User: An arginine on a strand of this target, a polymer-forming cytoskeletal protein from Planctomycetota, meets both aromatic and acidic side chains of an antibody Fv.

Target: MAENSGGNTVIGSDASFKGEITFEGAMRVDGKFEGKIHSKGKLSLGRTAEIQAEVNAAHVTIEGGFRGQVSAQDRVEIAATARVQGDIRSTKLVVAEGATLVGNVNVSPDALKGSAPVNPQQPRPPEPPRR

Starting Fv: VH: QVQLVQSGSELKKPGASVKVSCKASGYNFKFFNINWVRQAPGQGLEWMGWIGPGSGGATYAQGFTGRFVFSLDTSVSTAYLQISSLKAEDTAVYYCARLAEGEDDPFDLLLGLGVWGQGTTVTVSS VL: DIQMTQSPSTLSASVGDRVTITCRASQSIYDDLAWYQQKPGKAPKLLIYKASTLQSGVPSRFSGSGSGTEFTLTISSLQPDDFATYYCQQGRYLPWTFGQGTKLEIK

A model of the two together, with the target as the first chain:
């Protein structure tokens, strides 16, 4: 796949990690992770993932369970199977119908330029699922 | 064990300010929102909003977008509710609360408010 | 805002009775409803979430049912410890809203 050609780190569904990971290209997590994730690349959290983390990346796709904070320079995508609690900051946010999202969202061109969080009530997709 | 312990009751005059604290223990504070719930004397429960421990971003219910401010100090796992320019109608019990966790899926975040502080009574009278 | 309406507002019953409290939402909240018990001077206690799932540690005489706009809390055999006020709460849409409460008096 062309989108994974810059580097390939996979944490499988039977793995459990606690700590801090830095990666350059792409990483997929299908297992359990607690800690910090830093990258200028793409992070994919699969359907079986159970993540409690502070995440900084360019792209973040969430299909599984996530609790914590996400800062994504380019985009956050919340899939229909995702169950997310926490803060999201990004220039773009896509939330699929069916996703659960409980938390504060800051989506703007300036979300990551060091501005203090501004948290007015933000628009949500129709019927945000609270599973 | 997961706990939320609130500061003691306050007696204030109109126009003053109050700051209620909510100290969390027994879980990783930075991964859960703290909700604030108001109960005026003889009345029901009213969700005021929540604050996320990451950026400290807050969401307020419509009636609470002015004089009510949520804040955090993550170094001591404590959330705060500050009410400025107190009015008699602010007399109430104020609760902090956190979502329950599911036994089968700890990321099922729609479990209702399973952890509550004991409440802080704020009384505003001349 | 989603209006949550409970009935009755007050209910008197005897120990051993079967008691039913109802909660109506102004629009569909699917199954995103929780029930709480509150005793005077105490914080609310979560009883039921997702309309029908019993919270850990809650006695099995409590049960919930319903979906969409109509929900019920049932106590199958009332005990003295069940004297309290009961609230429903929808968790589907912000702001989260509570019903006005049902005071259960044991007589």
């Amino acid at each position: 796949m062309a989108e994974n050609s810059g580097g390939n780190t996979v944490i499988g569904s039977d793995a459990s990690f606690k700590g801090e990971i830095t990666f350059e290209g792409a990483m997929r997590v299908d297992g359990k992770f607690e800690g910090k994730i830093h990258s200028k690349g793409k992070l994919s959290l699969g359907r079986t993932a159970e993540i409690q983390a502070e995440v900084n990346a360019a792209h973040v796709t969430i299909e599984g369970g996530f609790r914590g904070q996400v800062s994504a320079q380019d985009r956050v995508e919340i899939a229909a199977t995702a169950r997310v609690q926490g803060d999201i900051r990004s220039t773009k946010l896509v939330v699929a119908e069916g996703a659960t999202l409980v938390g504060n969202v800051n989506v703007s061109p300036d979300a990551l330029k060091g501005s203090a969080p501004v948290n007015p009530q933000q628009p949500r997709p129709p019927e945000p699922p609270r599973r | 064990q997961v706990q939320l312990v609130q500061s003691g009751s306050e007696l204030k005059k109109p126009g003053a300010s109050v700051k209620v604290s909510c100290k969390a223990s027994g879980y990783n504070f930075k991964f859960f929102n703290i909700n604030w719930v108001r109960q005026a004397p003889g009345q029901g429960l009213e969700w005021m909003g929540w604050i996320g421990p990451g950026s400290g971003g807050a969401t307020y219910a419509q009636g609470f977008t002015g004089r009510f401010v949520f804040s955090l100090d993550t170094s001591v796992s404590t959330a705060y509710l500050q009410i400025s320019s107190l009015k008699a109608e602010d007399t109430a019990v104020y609760y902090c609360a956190r979502l329950a966790e599911g036994e089968d899926d700890p990321f099922d975040l729609l479990l209702g408010l399973g952890v509550w502080g004991q409440g802080t009574t704020v009384t505003v009278s001349s | 805002d989603i209006q949550m309406t409970q009935s009755p507002s007050t209910l008197s019953a005897s120990v051993g009775d079967r008691v039913t409290i109802t909660c109506r939402a102004s629009q569909s909240i699917y199954d995103d409803l929780a029930w709480y018990q509150q005793k005077p001077g105490k914080a609310p206690k979560l009883l039921i979430y997702k309309a029908s799932t019993l919270q850990s540690g809650v006695p099995s005489r409590f049960s919930g049912s319903g979906s969409g706009t109509e929900f019920t809390l049932t106590i199958s055999s009332l005990q003295p410890d069940d004297f309290a006020t009961y609230y429903c709460q929808q968790g589907r849409y912000l702001p989260w809203t509570f019903g006005q409460g049902t005071k259960l008096e044991i007589k």

What holds them together?

Expert: That arginine, target R67, touches heavy-chain F31, F32 and F107 and forms a salt bridge with heavy-chain E101. Heavy-chain CDR-H2 hydrogen-bonds to target D87 and N104. Numbering is sequential along each chain. All structures and binding effects here are computed, not measured. Each mutant is compared with the reference, the best design so far.

User: Heavy-chain G54 grazes target Q69 and D87. What does G54H do?

Expert: Predicted binding is reduced. No reliable pose emerges, but this loop may lack room for a ring.

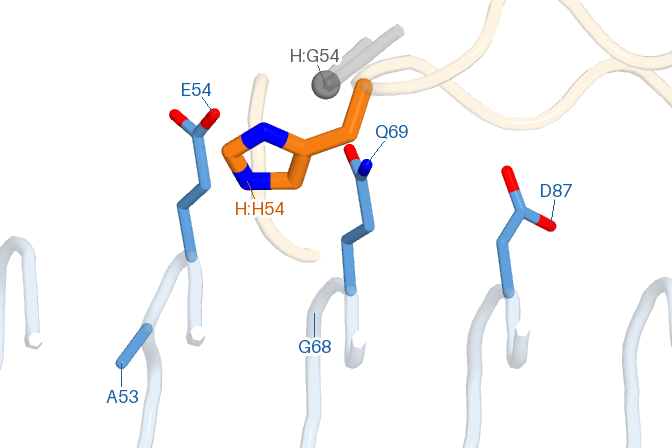
Heavy-chain G54H near target E54, Q69 and D87, with the old side chain gray, the new orange and target residues blue. In every panel, a dashed line is a polar contact in that particular model; the discussion ignores those that don't recur across predictions.

User: And heavy-chain F31L with G52T? F31 rests against target E34, Q52, A53, R67 and G68, while G52 brushes target D87 and N104.

Expert: The mutant ranks lower, and its placement is uncertain. Leucine may cover less surface, or threonine may crowd the loop.

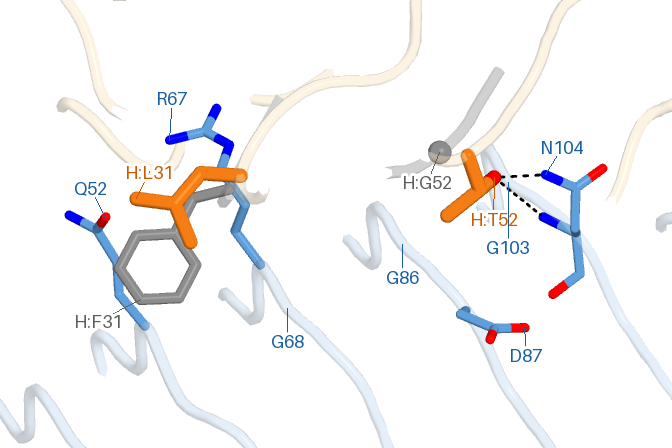
Heavy-chain F31L and G52T with target Q52, R67, D87 and N104.

User: What about heavy-chain G52E with G56R? Both glycines lightly touch target D87.

Expert: It is predicted to bind more weakly, with no dependable pose. Either long, charged side chain could be hard to fit.

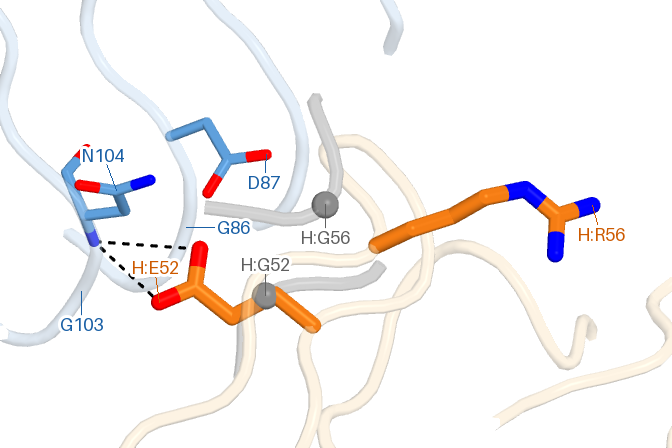
Heavy-chain G52E and G56R beside target D87 and N104.

User: Heavy-chain D108 and light-chain D32 lack steady target contacts. How do D108R and D32E fare together?

Expert: They rank lower. The geometry is unresolved, so contacts offer no explanation.

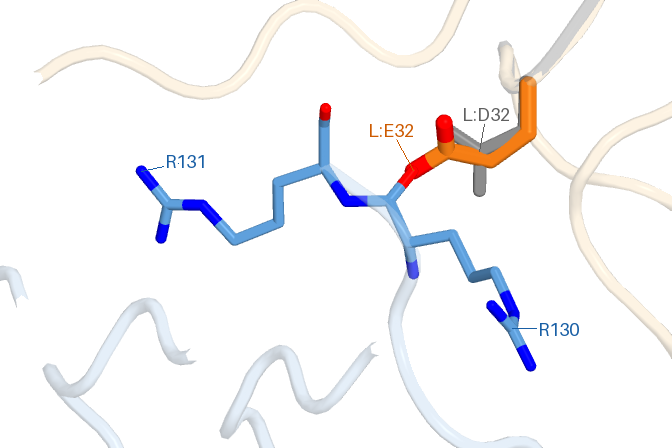
Light-chain D32E, overlaid on the reference pose, with target R130 and R131.

User: Heavy-chain P106 makes a backbone hydrogen bond to target R67. What about P106L?

Expert: Predicted binding is reduced, and no trustworthy pose results. Proline's rigidity may hold CDR-H3 in shape for that bond.

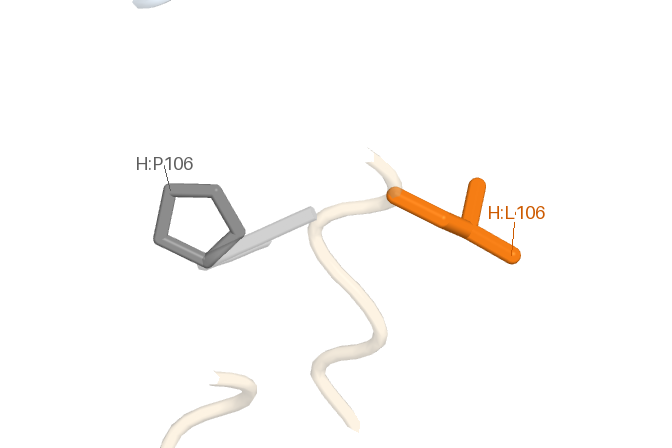
Heavy-chain P106L, overlaid on the reference pose.

User: Returning to heavy-chain D108, with no lasting target contact, what does D108N do?

Expert: This mutant ranks lower, without a clear pose. Both replacements remove the negative charge, which might support the loop's shape. The starting design remains the reference.

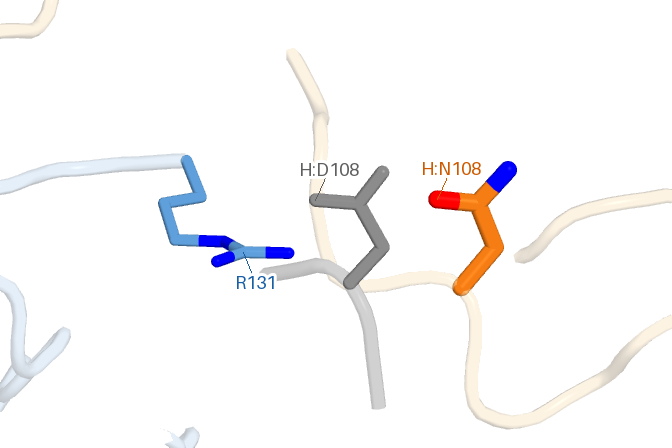
Heavy-chain D108N, overlaid on the reference pose, with target R131.

User: The backbone of heavy-chain G57 hydrogen-bonds to target N104. What happens with G57Q?

Expert: Predicted binding is improved, making this the reference. The pose shifts, and glutamine keeps the bond while lying against target N104, so added contact probably helps.

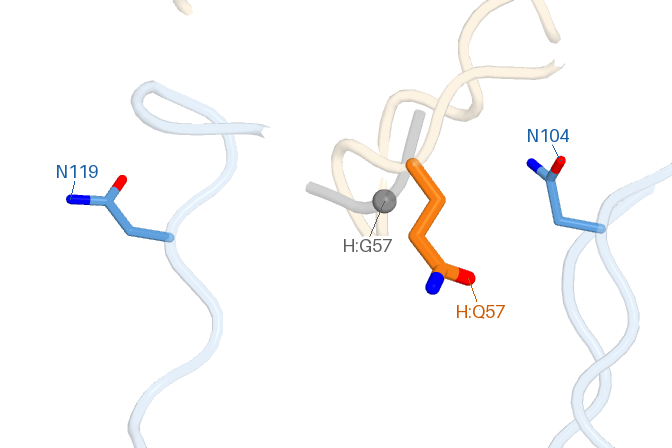
Heavy-chain G57Q with target N104 and N119.

User: What of light-chain Y30G with D31N? Neither original residue steadily touches the target.

Expert: The pair ranks higher and is carried forward. The new residues make no steady contact either, leaving the gain unexplained.

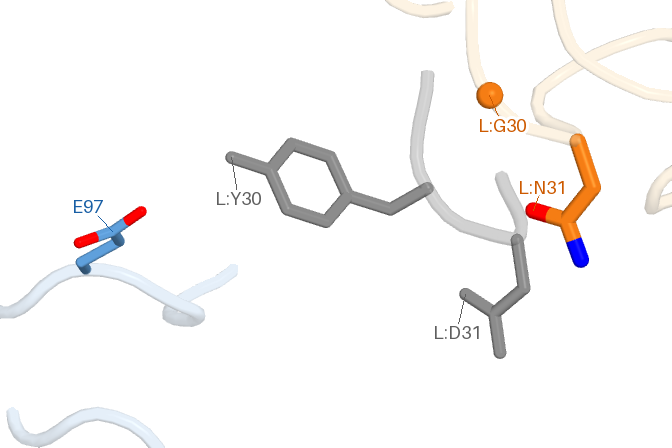
Light-chain Y30G and D31N with target E97.

User: Light-chain D32 also stands clear of the target. And D32N?

Expert: Tighter binding is predicted, so it joins the reference. N32 stays clear too, but heavy-chain N33 gains a backbone hydrogen bond to target Q85, suggesting an indirect effect.

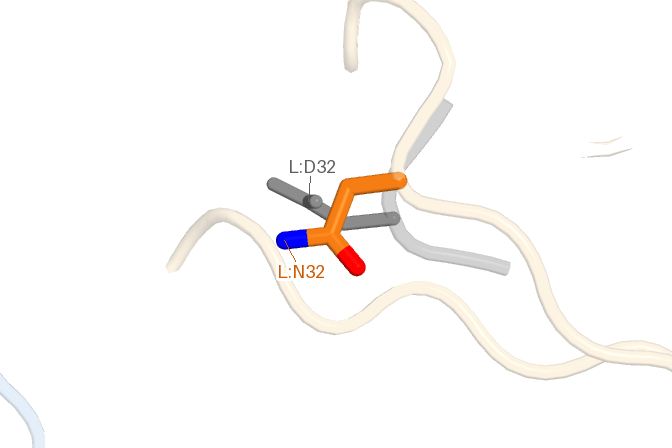
Light-chain D32N in close-up.

User: How about heavy-chain N33F with light-chain G91V? N33 has that bond to target Q85, and G91 has no regular target contact.

Expert: The mutant ranks higher and becomes the reference. F33 retains the bond and covers target Q85, G86, D87, G103 and N104. Light-chain V91 stays off the target, while heavy-chain L110 gains packing on target T100 and V102. More buried surface plausibly helps, though neither change is isolated.

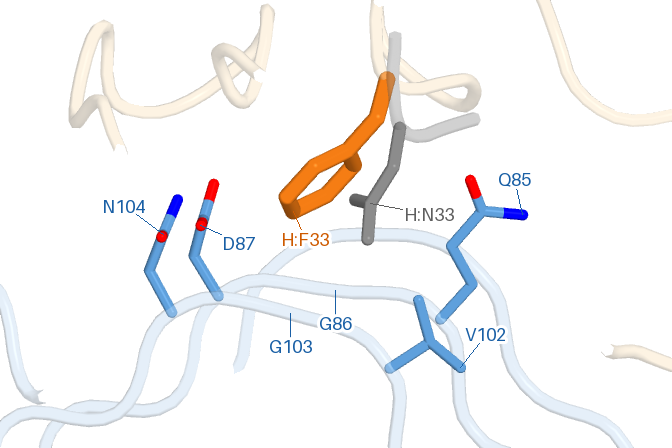
Heavy-chain N33F with target Q85, G86, D87, G103 and N104.

User: Heavy-chain F32 leans on target R67. Heavy-chain W50 covers target V102 and G103 and hydrogen-bonds to N104. What do F32A and W50S do?

Expert: Predicted binding is greatly reduced. A32 only skims target Q85, S50 loses steady contact, and the pose moves. Heavy-chain K30 loses its bond to target Q69, and heavy-chain F33 leaves target D87 and N104. Removing both rings probably leaves gaps.

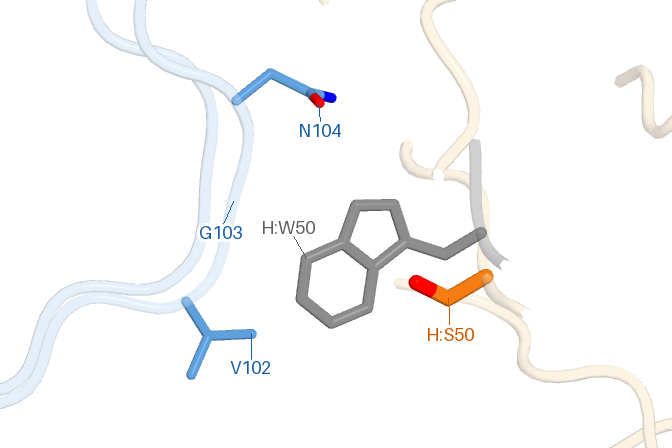
Heavy-chain W50S with target V102, G103 and N104.

User: Heavy-chain F33 spans target Q85 to D87, plus G103 and N104. What does F33L do?

Expert: It is predicted to bind more tightly and is kept. Leucine preserves the backbone bond and nestles against target Q85, V102 and G103, although heavy-chain L109 leaves target Q85. A compact hydrophobic side chain seems to suit the surface by the valine better than a ring.

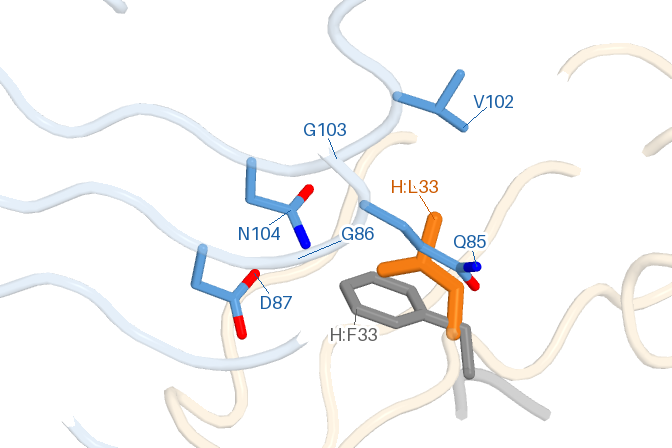
Heavy-chain F33L with target Q85, V102 and G103.

User: With heavy-chain L33 on target Q85, V102 and G103, what about L33R?

Expert: It ranks far lower. Arginine forms a salt bridge with target D87 but gives up leucine's contacts. Heavy-chain W50 loses target G103 and N104, and light-chain W96 loses target V102. The bridge apparently cannot repay the disrupted packing.

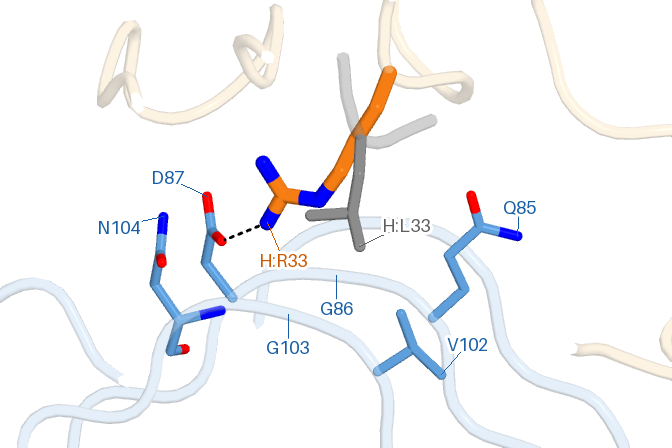
Heavy-chain L33R with target Q85, D87, V102 and N104.

User: And heavy-chain F32W with L99V? F32 sits on target R67, and L99 just reaches target Q85 and V102.

Expert: Predicted binding is essentially unchanged, so the reference stays. W32 still meets target R67, and V99 grazes only target Q85. Heavy-chain L109 regains target Q85, but heavy-chain L33's backbone bond, heavy-chain E101's salt bridge and light-chain W96's packing disappear. The contacts do not explain the even result.

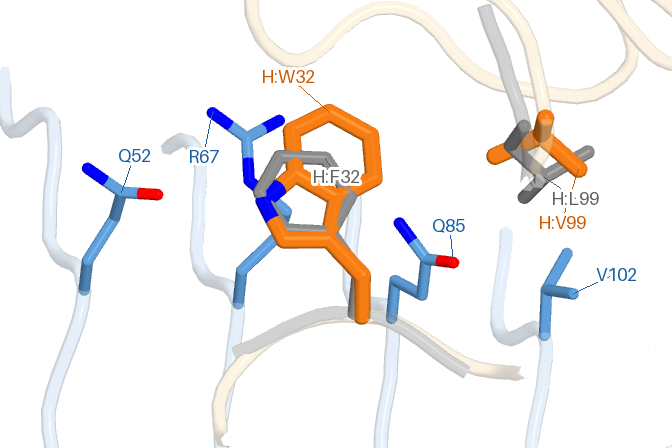
Heavy-chain F32W and L99V with target R67, Q85 and V102.

User: What if heavy-chain F32, against target R67, changes alone, as F32N?

Expert: It ranks about level and is not adopted. Asparagine hardly touches target R67 and Q85. Heavy-chain L99 gains packing on target Q85, while heavy-chain F31 loses target E34. The ring seems dispensable, hinting that W50S drives the earlier large drop, though that change is never tested alone.

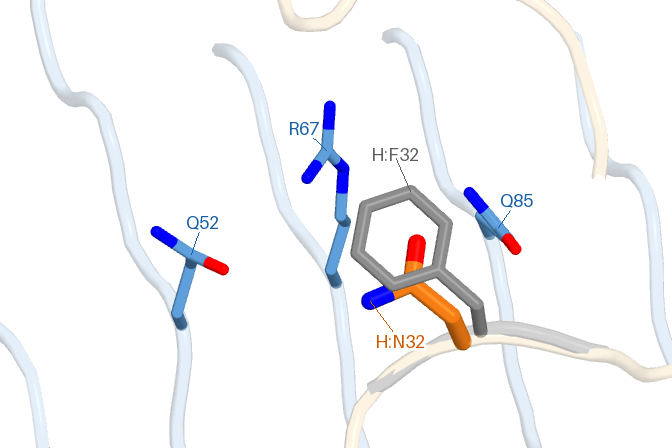
Heavy-chain F32N with target Q52, R67 and Q85.

User: What about heavy-chain L33Y with Q57E? L33 contacts target Q85, V102 and G103. Q57 lies on target N104 and hydrogen-bonds to it and to the target V105 backbone.

Expert: Weaker binding is predicted. Tyrosine hydrogen-bonds to target G86, D87 and N104 but leaves Q85 and V102. E57 keeps target N104 but loses the V105 bond, plausibly because glutamate cannot donate one. Either change could be responsible.

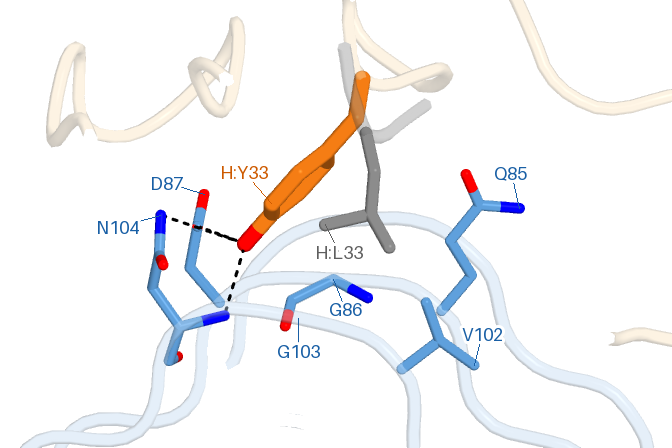
Heavy-chain L33Y with target G86, D87, V102 and N104.

User: Which design is best overall?

Expert: The one carrying heavy-chain N33L and G57Q with light-chain Y30G, D31N, D32N and G91V. It ranks far above the start, with a confidently predicted interface.

Final Fv: VH: QVQLVQSGSELKKPGASVKVSCKASGYNFKFFLINWVRQAPGQGLEWMGWIGPGSGQATYAQGFTGRFVFSLDTSVSTAYLQISSLKAEDTAVYYCARLAEGEDDPFDLLLGLGVWGQGTTVTVSS VL: DIQMTQSPSTLSASVGDRVTITCRASQSIGNNLAWYQQKPGKAPKLLIYKASTLQSGVPSRFSGSGSGTEFTLTISSLQPDDFATYYCQQVRYLPWTFGQGTKLEIK

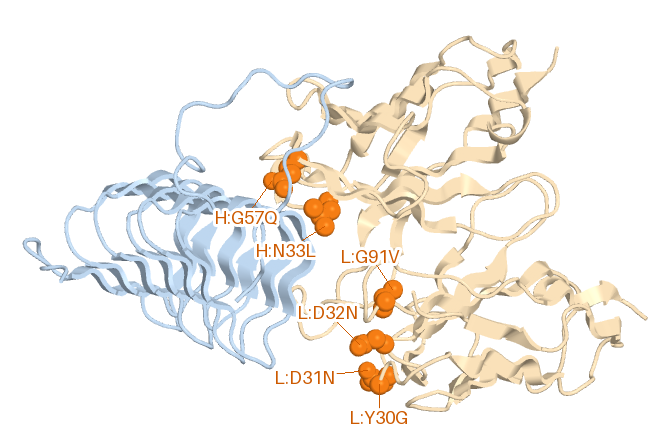
The final complex, target pale blue and binder pale orange, with changed side chains as orange spheres.

User: What does this target want from a binder?

Expert: The predictions favor hydrophobic cover on its strands, edged by polar bonds. Heavy-chain F31 and F107 lay rings around target Q52 and R67, while heavy-chain E101 and D105 pair with target R67 and R83. Heavy-chain L33, W50, L109 and L110 and light-chain W96 surround target V102. Neutral polar heavy-chain S55, Q57 and T59 hydrogen-bond along target D87, N104 and V105.

The predictions also favor keeping heavy-chain P106, D108 and G54, and more tentatively G52 and G56, with asparagine at light-chain 32. Heavy-chain 32 is tolerant. They disfavor removing the heavy-chain F32 and W50 rings together, or trading leucine's packing at heavy-chain 33 for a salt bridge.